Substitutions in a nanobody designed against a Peniophora DUF6593 protein

The target was a DUF6593 domain-containing protein from unclassified Peniophora.

Target sequence: MPHSKSSMRLTLSTPFLRDTELLDERTNKPVYSVSSSRFGKTTTIERAVEHETEEAETETIGTLHFGSIRSDRIAFREEKEKKVGNDYLCKVAGASEFSRQRSFVAGSGQKYEWRPVEDDWQLWQEGGYGPVAWSSAPSHDWQSGEHLVTSFEVDTHNVRSQDVDEIVVTFVYMQLRQERDIRKY

Starting nanobody, numbered sequentially: QVQLQESGGGLVQPGGSLRLSCAASGRTSPWEADGWFRQAPGKGREFVASIIWILGSTDYTDSVKGRFTISRDNAKNTMYLQMNNLKPEDTATYYCARSEFISVSNPPDGYDHWGQGTQVTVSS

All structures and binding effects were computed rather than measured, and are best read as plausible estimates.

The first variant was E32D/F101W/I102E. Nanobody Glu32 in CDR1 had grazed target Ser161. In CDR3, Phe101 had lain along target His157 to Arg160, while Ile102 had contacted target Val164 and Thr156, sharing a backbone hydrogen bond with the latter. Predicted binding was much weaker, and the starting design remained the parent. No reliable pose emerged. A charge at the largely nonpolar Ile102 site may have been costly, but its effect was not isolated.

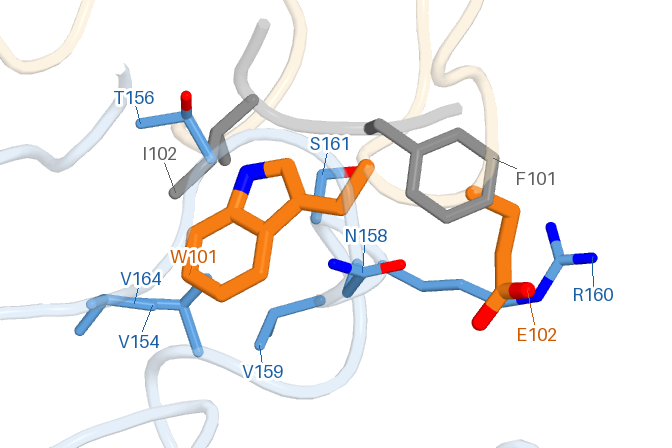
F101W and I102E laid onto the parent's pose near target Thr156, Arg160 and Val164, with old side chains gray, new ones orange and target residues blue. In every panel, a dashed line is a polar contact in that particular model; a bond that most other predictions lack is treated as absent in the text.

In I54L/V104L/G110E, CDR2 residue Ile54 had rested against target Val31 and Arg47, whereas Val104 and Gly110 in CDR3 had made no consistent contact. Predicted affinity rose, and this variant became the parent. Leu54 kept target Arg47, its neighbor Leu55 picked up target Val31, Leu104 brushed target Arg26, and Glu110 hydrogen-bonded to target His157. That bond, which requires a side chain, may have contributed.

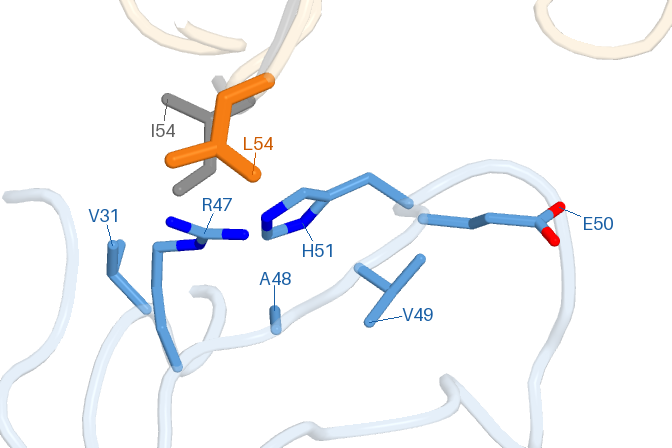
I54L beside target Val31, Arg47 and Ala48.

W31Q/E100H/I102H altered CDR1 and CDR3. Nanobody Trp31 had nestled among target Met8, Val31, Tyr32, Ser161 and Val164, hydrogen-bonding to Tyr32 and Asp165. Glu100 had formed a salt bridge with target Arg160 and backbone bonds with Ser161, and Ile102 had touched target Val154, Thr156, Ser161 and Val164. The variant was far inferior by the score and was discarded. It could not be placed with confidence, plausibly because polar residues had replaced hydrophobic ones around target Val164.

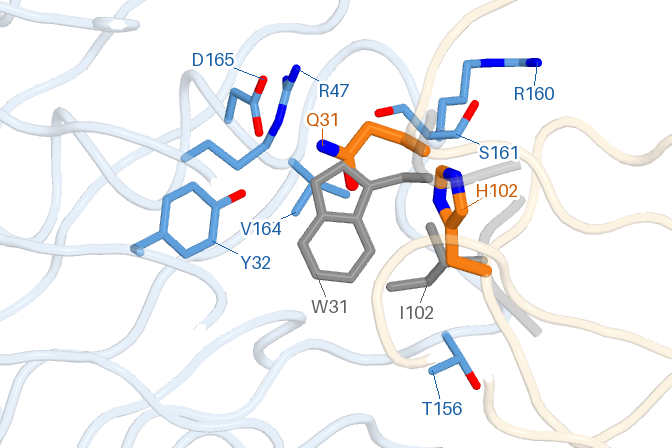
I102H and W31Q superimposed on the parent's pose near target Tyr32, Thr156 and Val164.

Before L55A/F101I/S105A, nanobody Leu55 had contacted target Asp24 and Val31, Phe101 had covered target His157 to Arg160, and Ser105 had skimmed target His157. This variant was predicted to bind much worse and was dropped. It had no dependable pose, although smaller side chains at 55 and 101 would presumably bury less surface.

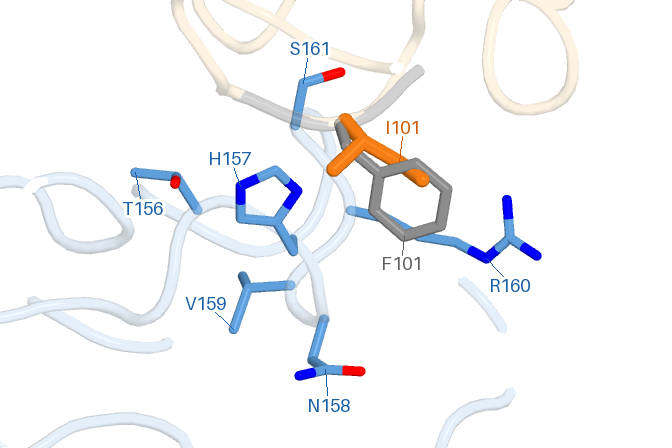
F101I laid onto the parent's pose beside target His157 to Arg160.

S29L replaced a CDR1 serine that had sat against target Ser161 and hydrogen-bonded to its backbone. Predicted affinity fell, so the parent was retained. Leu29 touched target Gln162 instead, and nanobody Ser103 lost its backbone bond to target Thr156. The site probably favors a small hydroxyl-bearing residue able to approach the target's main chain.

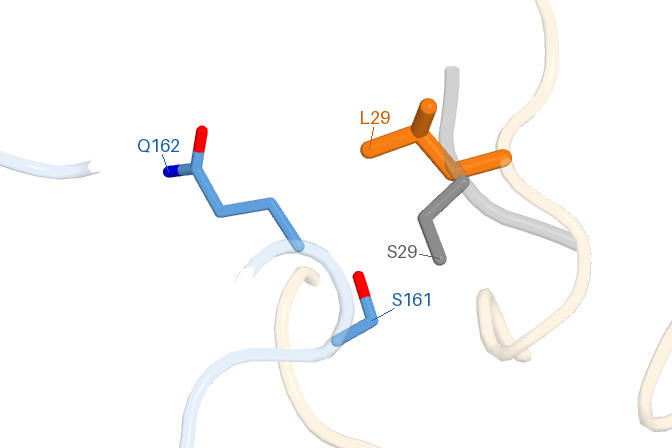
S29L with target Ser161 and Gln162.

P107N changed a CDR3 proline with no persistent target contact. Predicted binding was stronger, and the substitution was carried forward. Asn107 also stayed off the target. Elsewhere, nanobody Leu54 gained target Ala48 and framework Arg72 formed a salt bridge with target Glu50, while nanobody Leu55, Ser103 and Glu110 lost interactions with target Val31, Thr156 and His157, respectively. These mixed shifts did not explain the gain; removing the proline may have relaxed the loop.

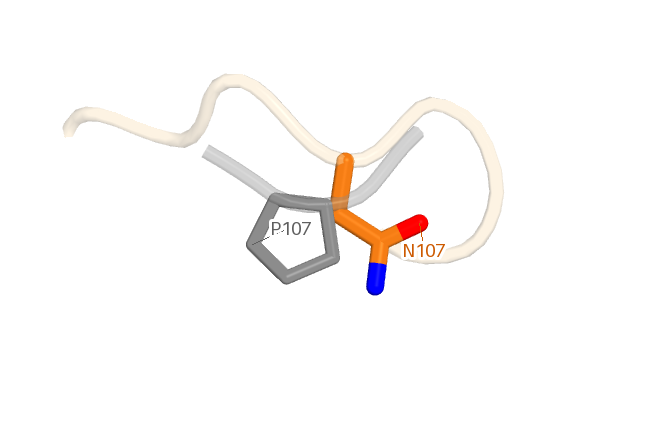
P107N, with no target residue near enough to draw.

In P30F/L54I/E100I, nanobody Pro30 had touched target Arg47, Leu54 had touched target Val31, Arg47 and Ala48, and Glu100 had engaged target Arg160 and Ser161. Predicted binding was essentially unchanged, and the parent stayed. Phe30 added target Val49, Ile54 lost target Val31, and Ile100 kept a backbone bond to target Ser161 without the salt bridge. Either that bridge was dispensable or the new packing offset its loss.

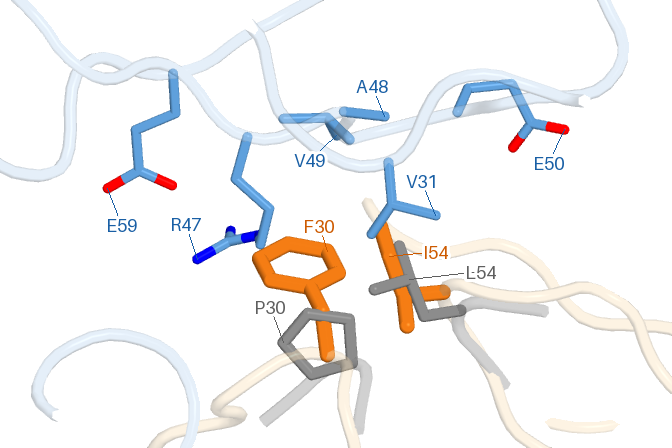
L54I and P30F near target Val31, Arg47, Ala48 and Val49.

L55I/S57L/E100D involved CDR2 residues Leu55, which had contacted target Asp24, and Ser57, which had grazed target Arg26, together with Glu100, the partner of target Arg160 and Ser161. The variant was superior by the score and became the parent. Ile55 lay against target Asp24 and Thr27 and bonded through its backbone to Lys29, while Leu57 covered target Arg26 and Thr27. Asp100 preserved the salt bridge, and Ser103 regained its backbone bond to target Thr156. Broader packing on the target's Arg26 loop may have outweighed a new like-charge approach between nanobody Asp73 and target Glu52, although no single substitution could be credited.

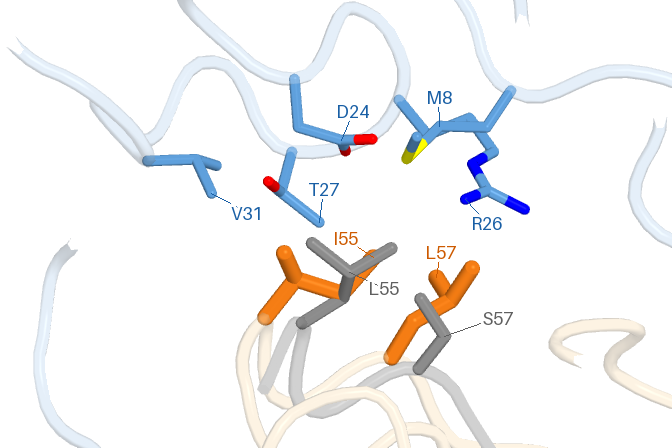
L55I and S57L beside target Asp24, Arg26 and Thr27.

S103G removed the side chain of a CDR3 serine that had hydrogen-bonded to target His157 and paired with the backbone of Thr156. Predicted affinity held about level, and the change was not adopted. Gly103 only brushed target Thr156, suggesting that the serine's contacts added little overall.

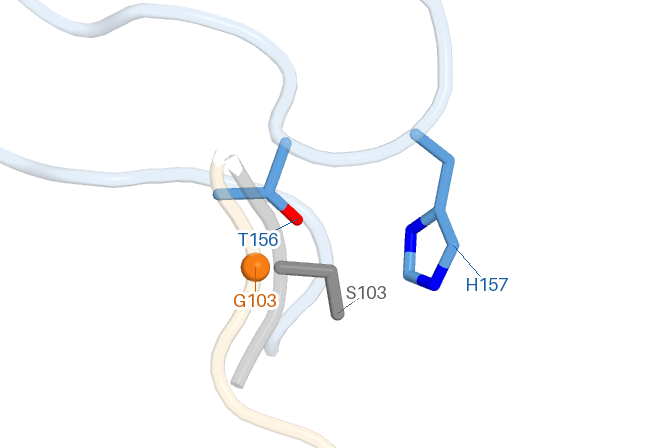
S103G with target Thr156 and His157.

In I52F/F101M/E110I, nanobody Ile52 had lightly touched target Arg26, Phe101 had spanned target His157 to Arg160, and Glu110 had again bonded to target His157. Predicted affinity fell sharply, and the variant was set aside. Phe52 remained marginal, Met101 reached only target Arg160, and Ile110 made no lasting contact. Nanobody Ile102 and Ser103 both lost their backbone bonds to target Thr156. The flat phenyl ring may have helped to seat CDR3, though it was never replaced alone.

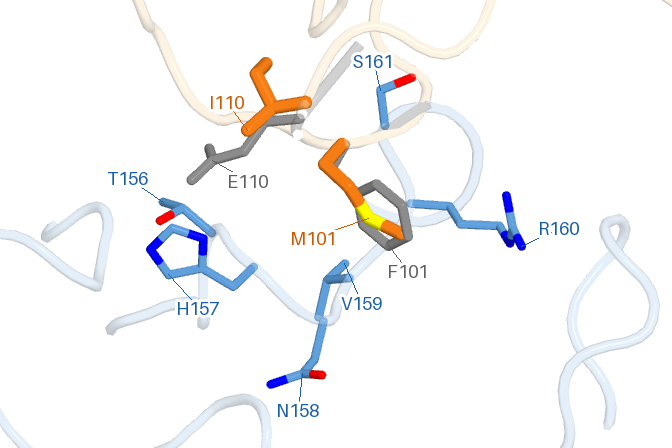
F101M and E110I near target Thr156 to Ser161.

W31F/L54D/I55E replaced the nanobody tryptophan lodged between target Met8, Tyr32 and Val164, along with Leu54, on target Val31, Arg47 and Ala48, and Ile55, on target Asp24 and Thr27. Much weaker binding was predicted, and the parent was kept. No trustworthy pose was obtained. Phenylalanine cannot make the tryptophan's hydrogen bond to target Tyr32, and the new carboxylates may have been poorly suited to nonpolar Val31 and acidic Asp24 of the target.

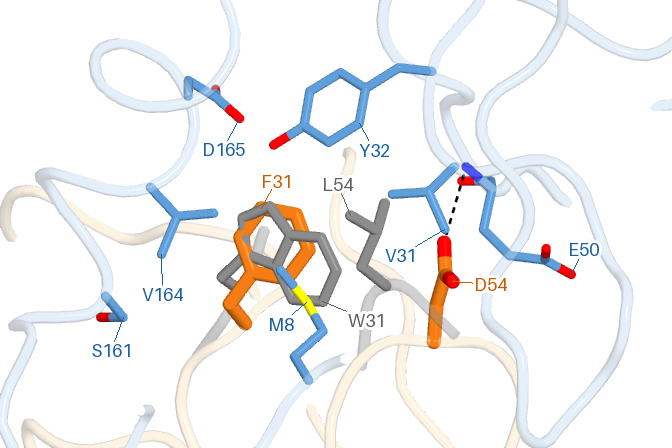
W31F and L54D superimposed on the parent's pose near target Met8, Val31, Tyr32 and Glu50.

I102V shortened a CDR3 side chain that had contacted target Met8, Val154, Thr156, Ser161 and Val164. The variant was predicted to bind worse and was not kept. Val102 retained the backbone bond to target Thr156 but no longer reached Met8, Val154 or Val164, and nanobody Ile55 and Ser103 lost backbone bonds. Isoleucine's extra carbon apparently helped fill this hydrophobic site.

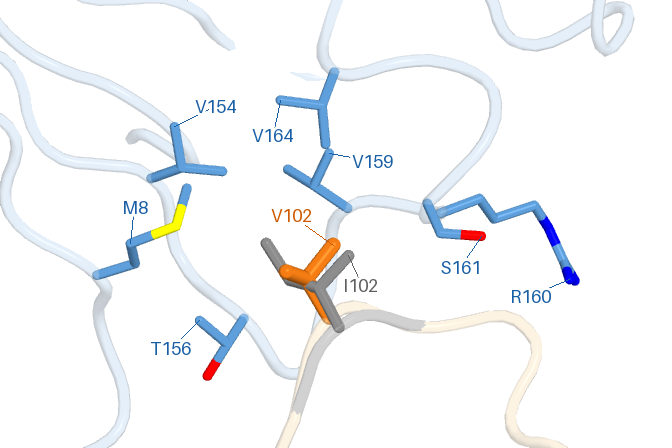
I102V among target Met8, Val154, Thr156 and Val164.

I55L restored leucine where nanobody Ile55 had touched target Asp24 and Thr27 and bonded to Lys29. By the score it was comparable to the parent, which was retained. Leu55 lost only target Thr27, and nanobody Ser103 lost its backbone bond. The earlier gain from L55I/S57L/E100D therefore probably owed more to its other substitutions.

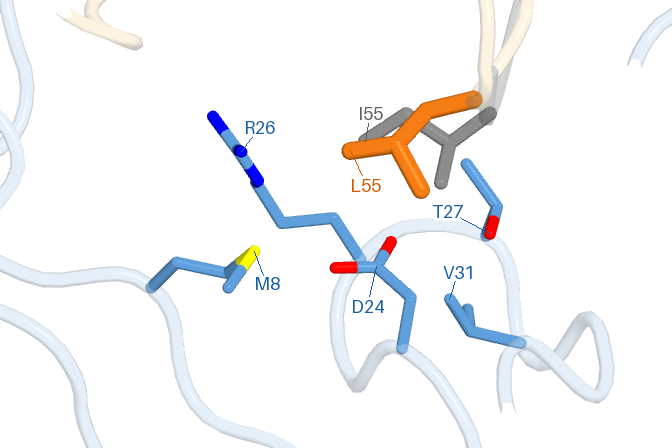
I55L beside target Asp24, Thr27 and Val31.

S103R placed a long, charged side chain where the nanobody serine had engaged target Thr156 and His157. Predicted binding scarcely moved, leaving the parent in place. Arg103 hydrogen-bonded to target His157 and the Thr156 backbone, and nanobody Asp73 was no longer close to target Glu52. As glycine had also been tolerated, this position appeared permissive.

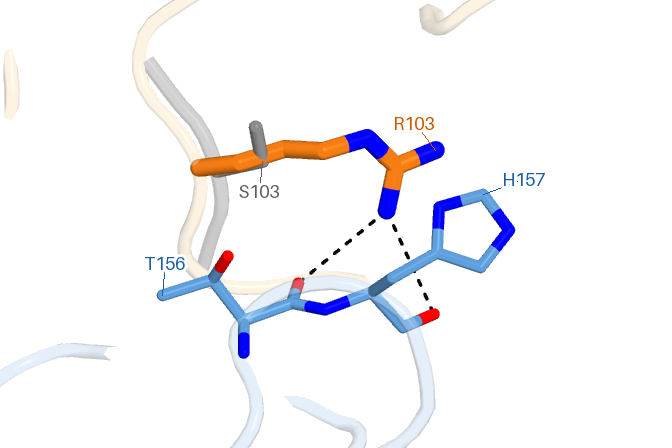
S103R with target Thr156 and His157.

D100Y replaced the CDR3 aspartate that had paired with target Arg160 and the backbone of Ser161. Predicted binding was far weaker, and the variant was rejected. Tyr100 kept backbone bonding to target Ser161 but lost the salt bridge. Nanobody Ser103 lost its backbone bond, while nanobody Arg27 and Pro30 gained contacts with target Glu50. Because isoleucine had been tolerated here alongside other substitutions, the aromatic bulk may have mattered in addition to the missing charge.

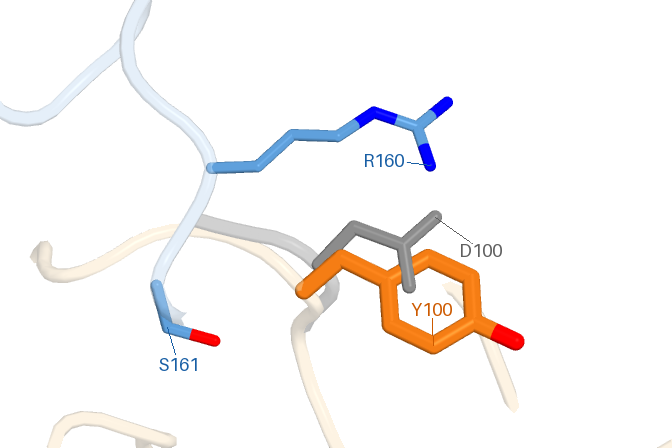
D100Y beside target Arg160 and Ser161.

The best design overall carried I54L/L55I/S57L/E100D/V104L/P107N/G110E. It was predicted to bind far better than the starting nanobody, with a confidently modelled interface.

Final sequence: QVQLQESGGGLVQPGGSLRLSCAASGRTSPWEADGWFRQAPGKGREFVASIIWLIGLTDYTDSVKGRFTISRDNAKNTMYLQMNNLKPEDTATYYCARSDFISLSNNPDEYDHWGQGTQVTVSS

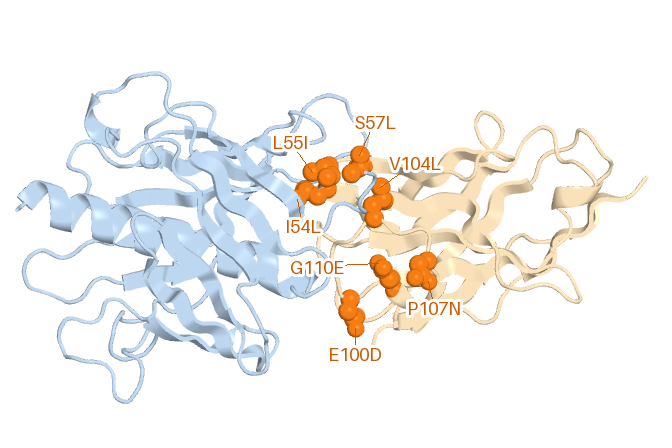
The final complex, with the target pale blue, the nanobody pale orange and side chains differing from the start as orange spheres.

The predictions favored a hydrophobic center, with nanobody Trp31 and Ile102 meeting the target around Met8 and Val164, flanked by Phe101 along target His157 to Arg160 and Ser29 at the backbone of target Ser161. Single substitutions supported Ile102 and Ser29, whereas the evidence for Trp31 and Phe101 came only from combinations. The favored designs also had aliphatic residues at nanobody positions 54, 55 and 57, an acidic residue at 100 facing target Arg160, and asparagine rather than proline at 107, while position 103 accepted very different side chains. The predictions argued against shortening Ile102, leucine at 29 and tyrosine at 100 and, less directly, against replacing Trp31 or Phe101 or putting polar or charged side chains at 54, 55 or 102.